An acidic protein surface poses a chemical problem: carboxylates are well hydrated, so a binder that covers them must replace the water it displaces, while also fitting any nonpolar groups nearby. Here an antibody Fv faces such a site on UPF0225 protein E2I14_16750. All structures and changes in binding described below come from computation, and none has been measured.

Target sequence: MAKSNQALDCPCGTGKKFEQCCGVYLSGQELAPNALALMRSRYTAYVMEDQAYLQKTWHASTRPAVQLDQQESCKWLGLTIVAQQQDAQHGTVEFIAKYKVNGRAQRLHEKSNFVLEDGAWLYVDGVFPDQ

Starting Fv: VH: DVQLQESGPSLVKPSQTLSLTCSVTGDSITSRSWSWIRKFPGNRLEYMGFVSQGGGTAYNPSLKSRISITRDTSKNQYYLDLNSVTTEDTATYYCANKRVNYWGQGTLVTVSA VL: DIVLTQSPATLSVTPGNSVSLSCRASQSVDLMLHWYQQKSHESPRLLIKYFFIKMSGIPSRFSGSGSGTDFTLSINSVETEDFGMYFCQQSEDDIKTFGGGTKLEIK

The two are predicted to dock like this:
């Protein structure tokens, strides 16, 4: 088994290092430049339980008012992008996120809507094709 | 904002049970998981364990059967019981949430004959 | 268990100079490495989460970097308020572990 000072790959699955991928957005160094980047960064925020980032990137009209969910037994297993479309002010991203809760595999299949407001992409809502 | 405050004895005799209370304000104790952490003389920190949002517990193996973390939702408090203490259990005890981003003020407990 | 080894144990510095504090994990902790500061008579304070993300209100002179097992906290131009204990902590496991700490003190 080789242990090394290897780069930390971003959980979102782009193959880039976290610091040079979603970490740039989670740290606040840059805003996500498009809906796909925002969606990937929000997935990474779920993996890392970064509730502040999730709240900040949620459109106010749909943002949950309740306290952050404690996902203590949830382990995220991966993200697959199914489709995406975007114009200057709106975007959609369809994805599948796999996760495990209490040892049971689950999947989230969502087609998410995003808008650009005041220079920032924001998550609005989504539909769930499997439901 | 969430605030945590430890209370309990500052002196416990060897072989007795150390019992501490954490009072939580600004949040319901059933909305999060809560932990106990201690800091020994010499500045070593030890994560002792937690009670989950659903009521289950997990404990540091070094403490094994000596530790119990419980809660009382009606008082919005959770508790530490550490059995059969020795002088090596002398430490400052902190309550904290499971993620360790909220800390109590800490309470020094000395175990001495 | 994941063991976090911090070095040096004590770091003496003249204010205005820069320092680096090391935390090495016995196995990969992925992104789940965090840094805490504890000043005398205070509770620990989370400075940096996920090895490089500074918490709100943390001065720009603090930064973090890492590579899964080898993590560094850097303080550029140390100020007198920075003296105290620094701990790394892993959250890869449900039972967290802390490094042994580095004491940052005035030279």
């Amino acid at each position: 088994m080789a242990k090394s000072n290897q780069a930390l790959d971003c959980p979102c699955g782009t193959g880039k290092k976290f610091e040079q991928c979603c970490g740039v957005y989670l740290s606040g160094q840059e805003l996500a430049p498009n809906a796909l980047a925002l969606m990937r960064s929000r997935y990474t925020a779920y993996v890392m339980e970064d509730q502040a980032y999730l709240q900040k990137t949620w459109h106010a009209s749909t943002r949950p008012a309740v306290q952050l969910d404690q996902q203590e037994s949830c382990k995220w297993l991966g993200l697959t992008i199914v489709a995406q479309q975007q114009d200057a002010q709106h975007g959609t991203v369809e994805f599948i996120a796999k996760y495990k809760v209490n040892g049971r595999a689950q999947r989230l299949h969502e087609k998410s809507n995003f808008v650009l407001e005041d220079g920032a992409w924001l998550y609005v809502d989504g539909v769930f094709p499997d439901q | 904002d969430v605030q945590l405050q430890e209370s309990g004895p500052s002196l416990v005799k060897p072989s007795q049970t150390l019992s501490l209370t954490c009072s939580v304000t600004g949040d319901s104790i059933t909305s999060r998981s809560w932990s106990w952490i201690r800091k020994f003389p010499g500045n070593r920190l030890e994560y002792m364990g937690f009670v989950s949002q659903g009521g289950g517990t997990a404990y540091n193996p070094s403490l094994k059967s000596r530790i119990s973390i419980t809660r009382d939702t009606s008082k919005n408090q959770y508790y530490l019981d550490l059995n059969s203490v020795t002088t090596e259990d002398t430490a400052t005890y902190y309550c904290a949430n499971k993620r360790v981003n909220y800390w109590g003020q800490g309470t020094l407990v000395t175990v001495s004959a | 268990d994941i063991v976090l080894t911090q070095s040096p144990a004590t770091l003496s510095v003249t204010p205005g100079n820069s320092v680096s504090l090391s935390c090495r994990a016995s196995q990969s902790v992925d992104l789940m490495l965090h840094w805490y500061q504890q000043k005398s008579h205070e509770s620990p304070r989370l400075l940096i989460k996920y090895f490089f993300i500074k918490m709100s209100g943390i001065p720009s002179r603090f930064s973090g970097s890492g590579s899964g097992t080898d993590f560094t906290l850097s303080i550029n131009s140390v100020e007198t308020e920075d003296f105290g204990m620094y701990f790394c902590q892993q959250s890869e496991d449900d039972i967290k572990t802390f490094g042994g700490g580095t004491k940052l003190e005035i030279k």

Numbering runs sequentially along each chain, without an antibody numbering scheme. H: and L: mark the binder's heavy and light chains, and unprefixed residues belong to the target. At the start, the light chain covers a largely nonpolar patch that includes L8, P11, F18, L26 and M48, while the heavy chain reaches E49, Q51 and E72. Each variant is built on the baseline, the best design so far, and compared with it.

## Variant 1

Would you keep the L:Y50->Q variant or drop it? Drop it; predicted binding suffers.

In CDR-L2, L:Y50 rests against M48 and hydrogen-bonds to its backbone. The glutamine variant has no reliable modelled pose, so its contacts are unknown. One possibility is that a flexible polar amide is poorly suited to this nonpolar neighbourhood.

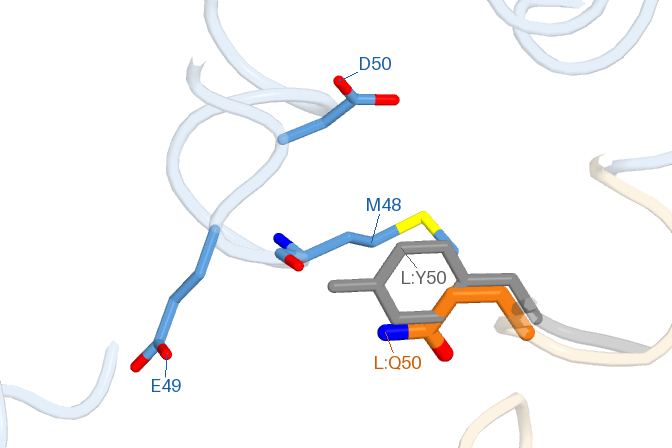
L:Y50->Q overlaid on the earlier pose near M48, E49 and D50, with the old side chain gray, the new one orange and target residues blue. These views use one predicted model apiece and draw its polar contacts as dashes; the text counts only contacts that most of the models share.

## Variant 2

Does H:S33->N help or harm binding? It helps, according to the prediction.

The CDR-H1 serine hydrogen-bonds to E72. Asparagine instead lies against D69 and makes a backbone hydrogen bond with it. H:Q53 also gains a hydrogen bond to the D69 backbone, and H:R99 a salt bridge to its side chain. The benefit probably comes from this wider engagement of the acidic loop. H:N33 enters the baseline.

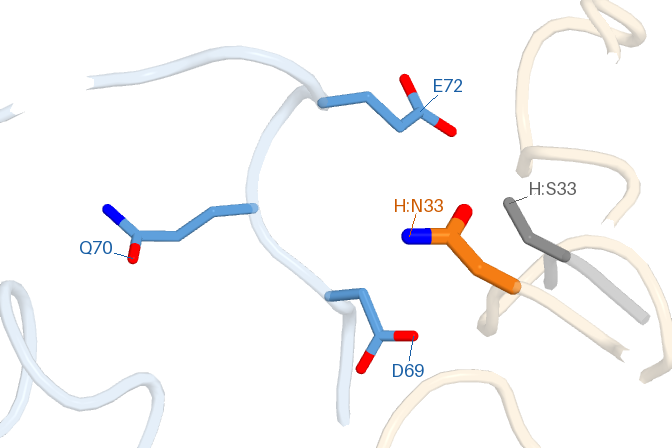
H:S33->N with D69, Q70 and E72.

## Variant 3

H:N33->S with H:Q53->T: keep or toss? Toss; computed binding worsens sharply.

In the baseline, H:N33 and the CDR-H2 residue H:Q53 both touch D69 and hydrogen-bond with it. With both shortened, no dependable pose emerges. Undoing the previous gain plausibly contributes, but the pair does not reveal each substitution's share.

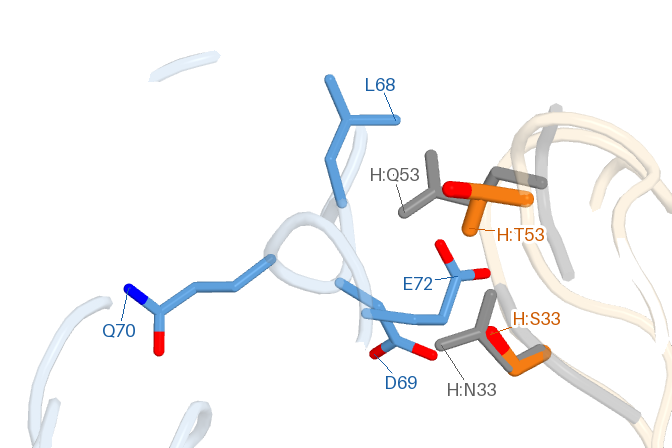
H:N33->S and H:Q53->T overlaid on the earlier pose near L68, D69, Q70 and E72.

## Variant 4

If we make L:Y50->V and L:I53->L, do we lose affinity? Yes, predicted affinity falls steeply.

L:Y50 contacts M48, while L:I53, also in CDR-L2, sits against F18, L26 and S27. Both replacements are nonpolar, yet the variant cannot be placed with confidence. Valine introduces branching next to the backbone and leucine removes it, so shape may matter, though neither can be blamed alone.

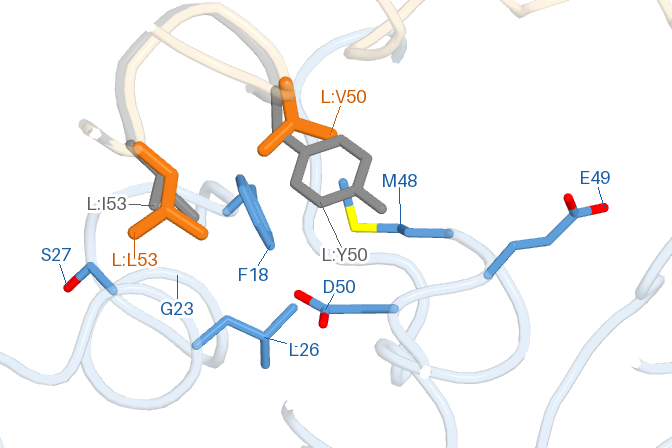
L:Y50->V and L:I53->L overlaid on the earlier pose near F18, L26, S27 and M48.

## Variant 5

With H:N33->T, would the binder hold the target more firmly? No, it is expected to hold about as firmly as before.

Threonine keeps the backbone hydrogen bond with D69 and trades packing on that residue for a hydrogen bond to E72. In CDR-H3, H:K98 gains a salt bridge with E49. These exchanges appear to balance, and the baseline retains asparagine.

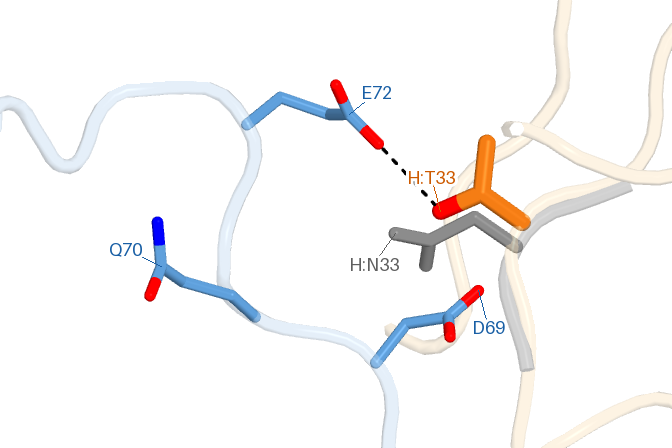
H:N33->T with D69, Q70 and E72.

## Variant 6

Would you keep or drop a variant combining H:N33->P and L:I53->A? Drop it; modelled binding suffers badly.

No trustworthy pose remains. Proline lacks a backbone NH and restricts the loop, which could disturb the hydrogen bond with D69. Alanine removes most of the side chain that covers F18, L26 and S27. Either change, or both, could be responsible.

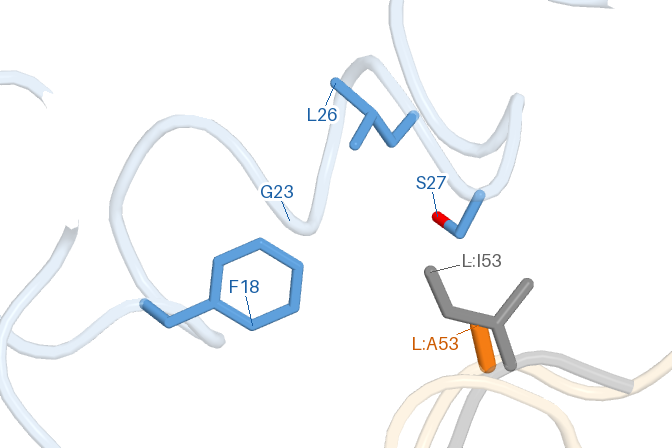
L:I53->A with F18, G23, L26 and S27.

## Variant 7

Is H:S52->F a help or a hindrance? A help; predicted binding improves.

This CDR-H2 serine has no consistent contact with the target. Phenylalanine reaches Q71 and E72, and H:R32 gains a hydrogen bond to the Q67 backbone. Even polar residues have methylene groups that a ring can lie against, so filling unused space is a likely explanation. H:F52 is carried forward.

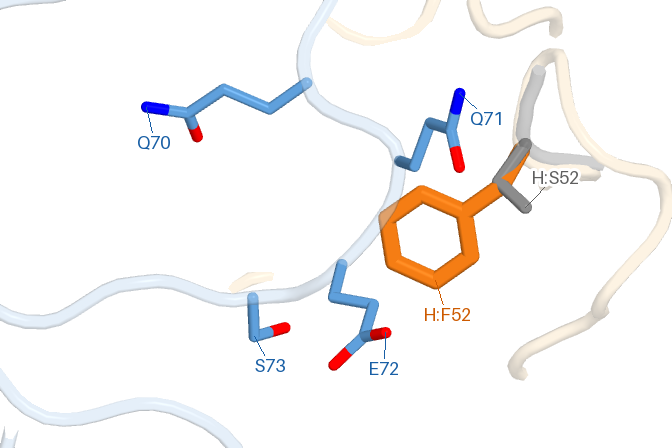
H:S52->F with Q70, Q71, E72 and S73.

## Variant 8

H:R99->M plus L:F52->H: keep or toss? Toss; binding is predicted to be much worse.

H:R99, in CDR-H3, lies against E49, and L:F52, in CDR-L2, covers F18, E19 and G23. The variant yields no convincing pose. Methionine gives up hydrogen-bond donors beside an acidic surface, while histidine offers F18 a smaller, more polar ring. Their effects cannot be separated.

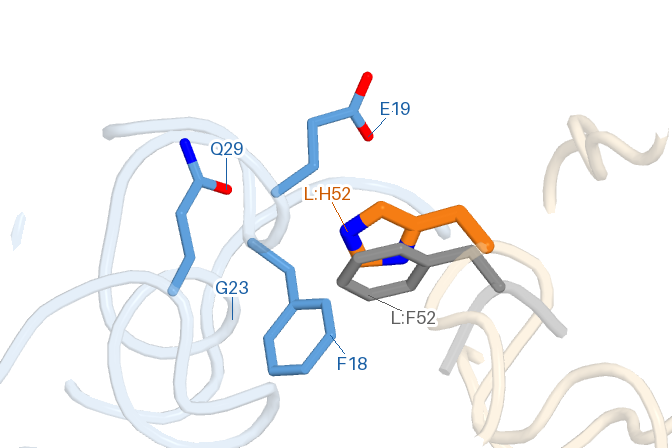
L:F52->H with F18, E19, G23 and Q29.

## Variant 9

If we make H:Q53->N, do we lose affinity? No, computed affinity is essentially kept.

The shorter amide still hydrogen-bonds to the D69 backbone but no longer packs against D69 and Q71. Elsewhere, L:D30 gains a hydrogen bond to the L8 backbone, and L:E92 loses its salt bridge with K75. The extra reach of glutamine seems dispensable, although it stays in the baseline.

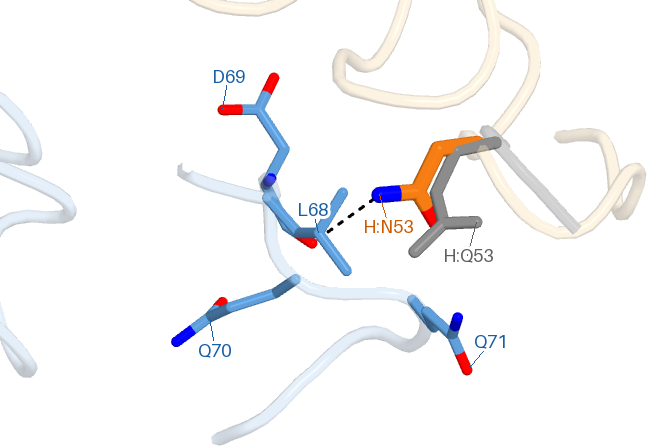
H:Q53->N with L68, D69, Q70 and Q71.

## Variant 10

Would H:R99->Q together with L:L31->I give a firmer hold? Yes, the predicted hold is firmer.

Glutamine lies against E49 as arginine does, without the charge. In CDR-L1, isoleucine keeps the contacts with L8, P11 and F18 but leaves M48, as does L:M32. L:D30 gains a hydrogen bond to the L8 backbone. These shifts do not clearly explain the gain or assign it to one substitution. Both join the baseline.

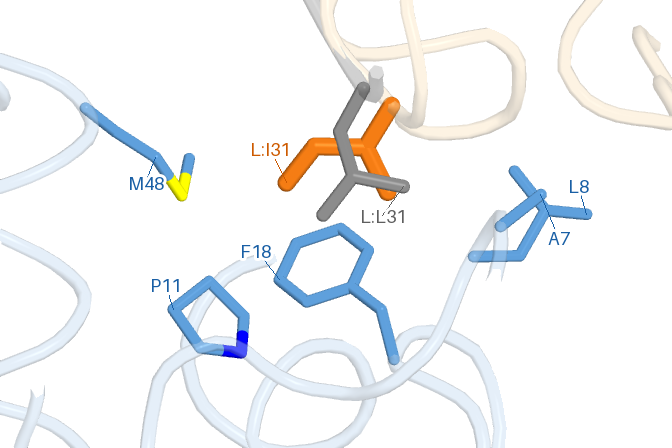
L:L31->I with A7, L8, P11, F18 and M48.

## Variant 11

Would you keep H:K98->I with L:E92->G, or drop the pair? Drop it; expected binding falls far below the baseline.

H:K98 forms a salt bridge with E49, and L:E92, in CDR-L3, forms one with K75. Neither replacement can pair with a charge, and the pose becomes uncertain. Lost charge complementarity is a reasonable inference, though glycine may also loosen its loop, and neither substitution is tested alone.

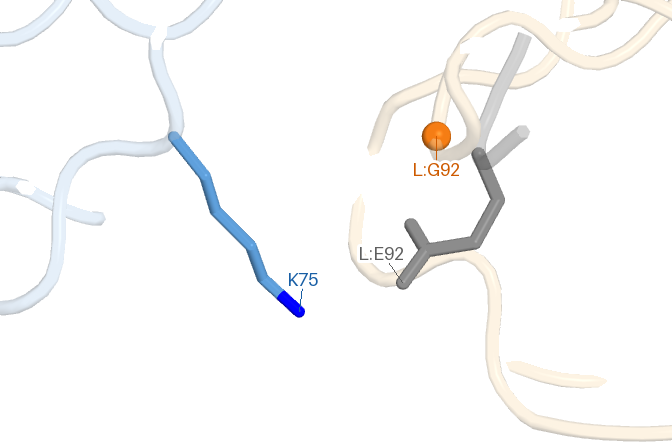
L:E92->G with K75.

## Variant 12

Does H:N33->R help binding or harm it? It harms predicted binding.

Arginine forms salt bridges with E49 and D69 but gives up the backbone-mediated hydrogen bonds to D69 and Q70. H:S31 loses its backbone pairing with D69, H:R32 loses its contacts with Q67 and D69, and L:D94 comes close to the like charge of E49. New bonds from H:Q53 to the Q67 backbone and from H:Q99 to the E49 backbone do not appear to compensate. The long side chain probably disrupts the close fit between the loops, outweighing its favorable charge.

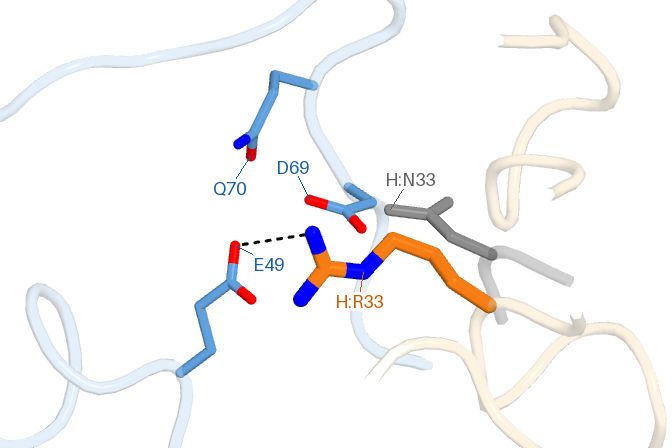
H:N33->R with E49, D69 and Q70.

## Variant 13

H:S31->T and H:Q53->T: keep or toss? Either; modelled binding is about the same.

In CDR-H1, H:T31 preserves the backbone pairing with D69 and adds contact with V66 and L68. H:T53 still touches D69 but loses the hydrogen bond and the contact with Q71. Gain and loss may cancel, and the baseline stands. Since H:T53 is tolerated here, the serine at H:33 becomes the stronger suspect in variant 3, though the backgrounds differ.

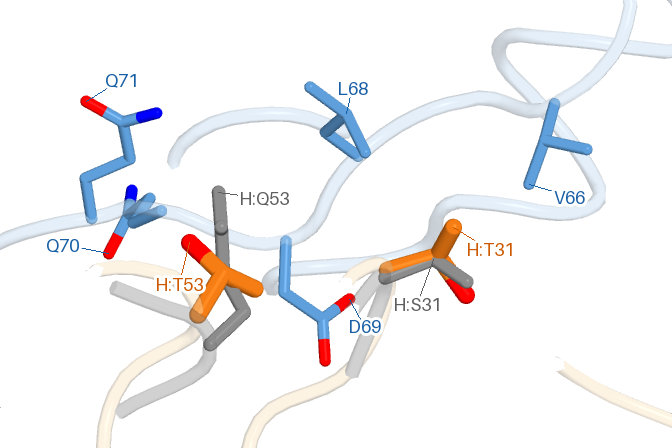
H:S31->T and H:Q53->T with V66, L68, D69, Q70 and Q71.

## Variant 14

If we make L:Y50->A, do we lose affinity? No, the prediction is that we gain it.

In this baseline, tyrosine touches F18 and M48 and hydrogen-bonds to the M48 backbone. Alanine touches only F18, but L:I31 and L:M32 now reach M48, and L:F51 reaches F18. L:D30 loses its bond to L8.

Removing the ring seems to let its neighbours settle onto the nonpolar patch. Glutamine and valine, tried in earlier backgrounds, may be too polar or too bulky to allow this. L:A50 enters the baseline.

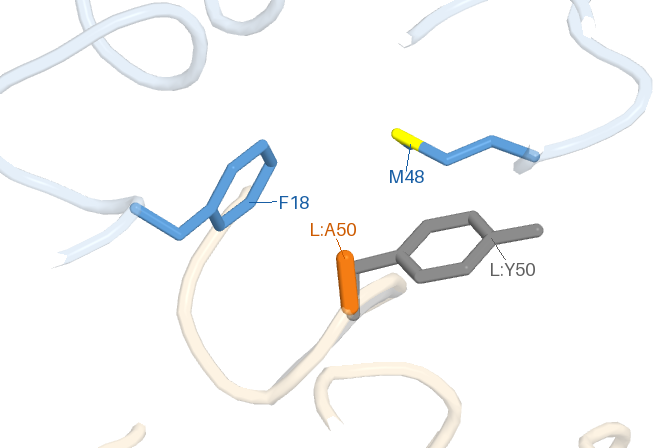
L:Y50->A with F18 and M48.

## Variant 15

With H:T30->S and H:S31->R, would the binder hold on more firmly? No, the computed hold is about as firm as before.

Either residue at H:30, beside CDR-H1's contact with the acidic loop, only grazes L68. H:R31 keeps the backbone pairing with D69 and adds packing against V66 and L68, while H:Q99 loses a hydrogen bond to D69. A backbone interaction can survive quite different side chains, which may explain the tolerance. Neither substitution is adopted.

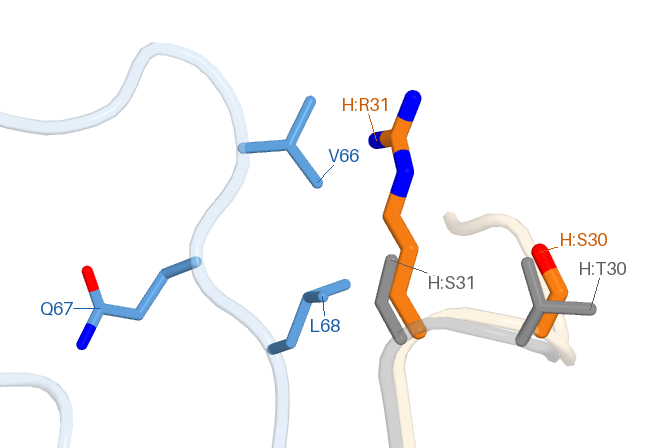
H:T30->S and H:S31->R with V66, Q67 and L68.

The best design overall is variant 14, which carries H:S33->N, H:S52->F, H:R99->Q, L:L31->I and L:Y50->A. It is predicted to bind far better than the starting Fv, and its interface is modelled with confidence.

Final Fv: VH: DVQLQESGPSLVKPSQTLSLTCSVTGDSITSRNWSWIRKFPGNRLEYMGFVFQGGGTAYNPSLKSRISITRDTSKNQYYLDLNSVTTEDTATYYCANKQVNYWGQGTLVTVSA VL: DIVLTQSPATLSVTPGNSVSLSCRASQSVDIMLHWYQQKSHESPRLLIKAFFIKMSGIPSRFSGSGSGTDFTLSINSVETEDFGMYFCQQSEDDIKTFGGGTKLEIK

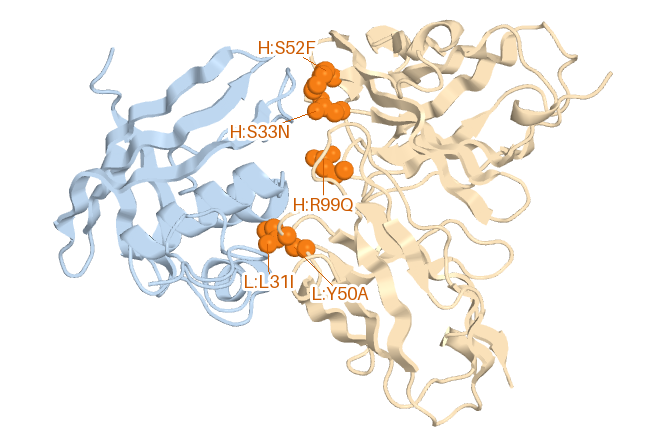
The final complex, with the target pale blue, the binder pale orange and side chains that differ from the start as orange spheres.

So what does this target want from a binder? Along the loop from Q67 to S73, the predictions favor a close fit to the backbone around D69, supplied by H:S31, H:R32, H:N33 and H:Q53. H:33 suits a compact polar residue such as asparagine or threonine, and H:52 benefits from an aromatic ring against Q71, E72 and S73. H:30, H:31 and H:53 tolerate some variation.

On the patch formed by L8, P11, F18, L26 and M48, the predictions favor nonpolar side chains at L:I31, L:M32, L:F51, L:F52 and L:I53, with a small alanine at L:50 leaving them room. The best model also pairs H:K98 with E49, L:K49 with D50 and L:E92 with K75, and places a neutral hydrogen-bonding glutamine at H:99, though none of these is tested alone.

The predictions argue against arginine at H:33, despite the acidic surroundings, and against glutamine at L:50. Paired substitutions also suggest caution about proline at H:33, altering L:F52 or L:I53, and removing the H:K98 and L:E92 charges together.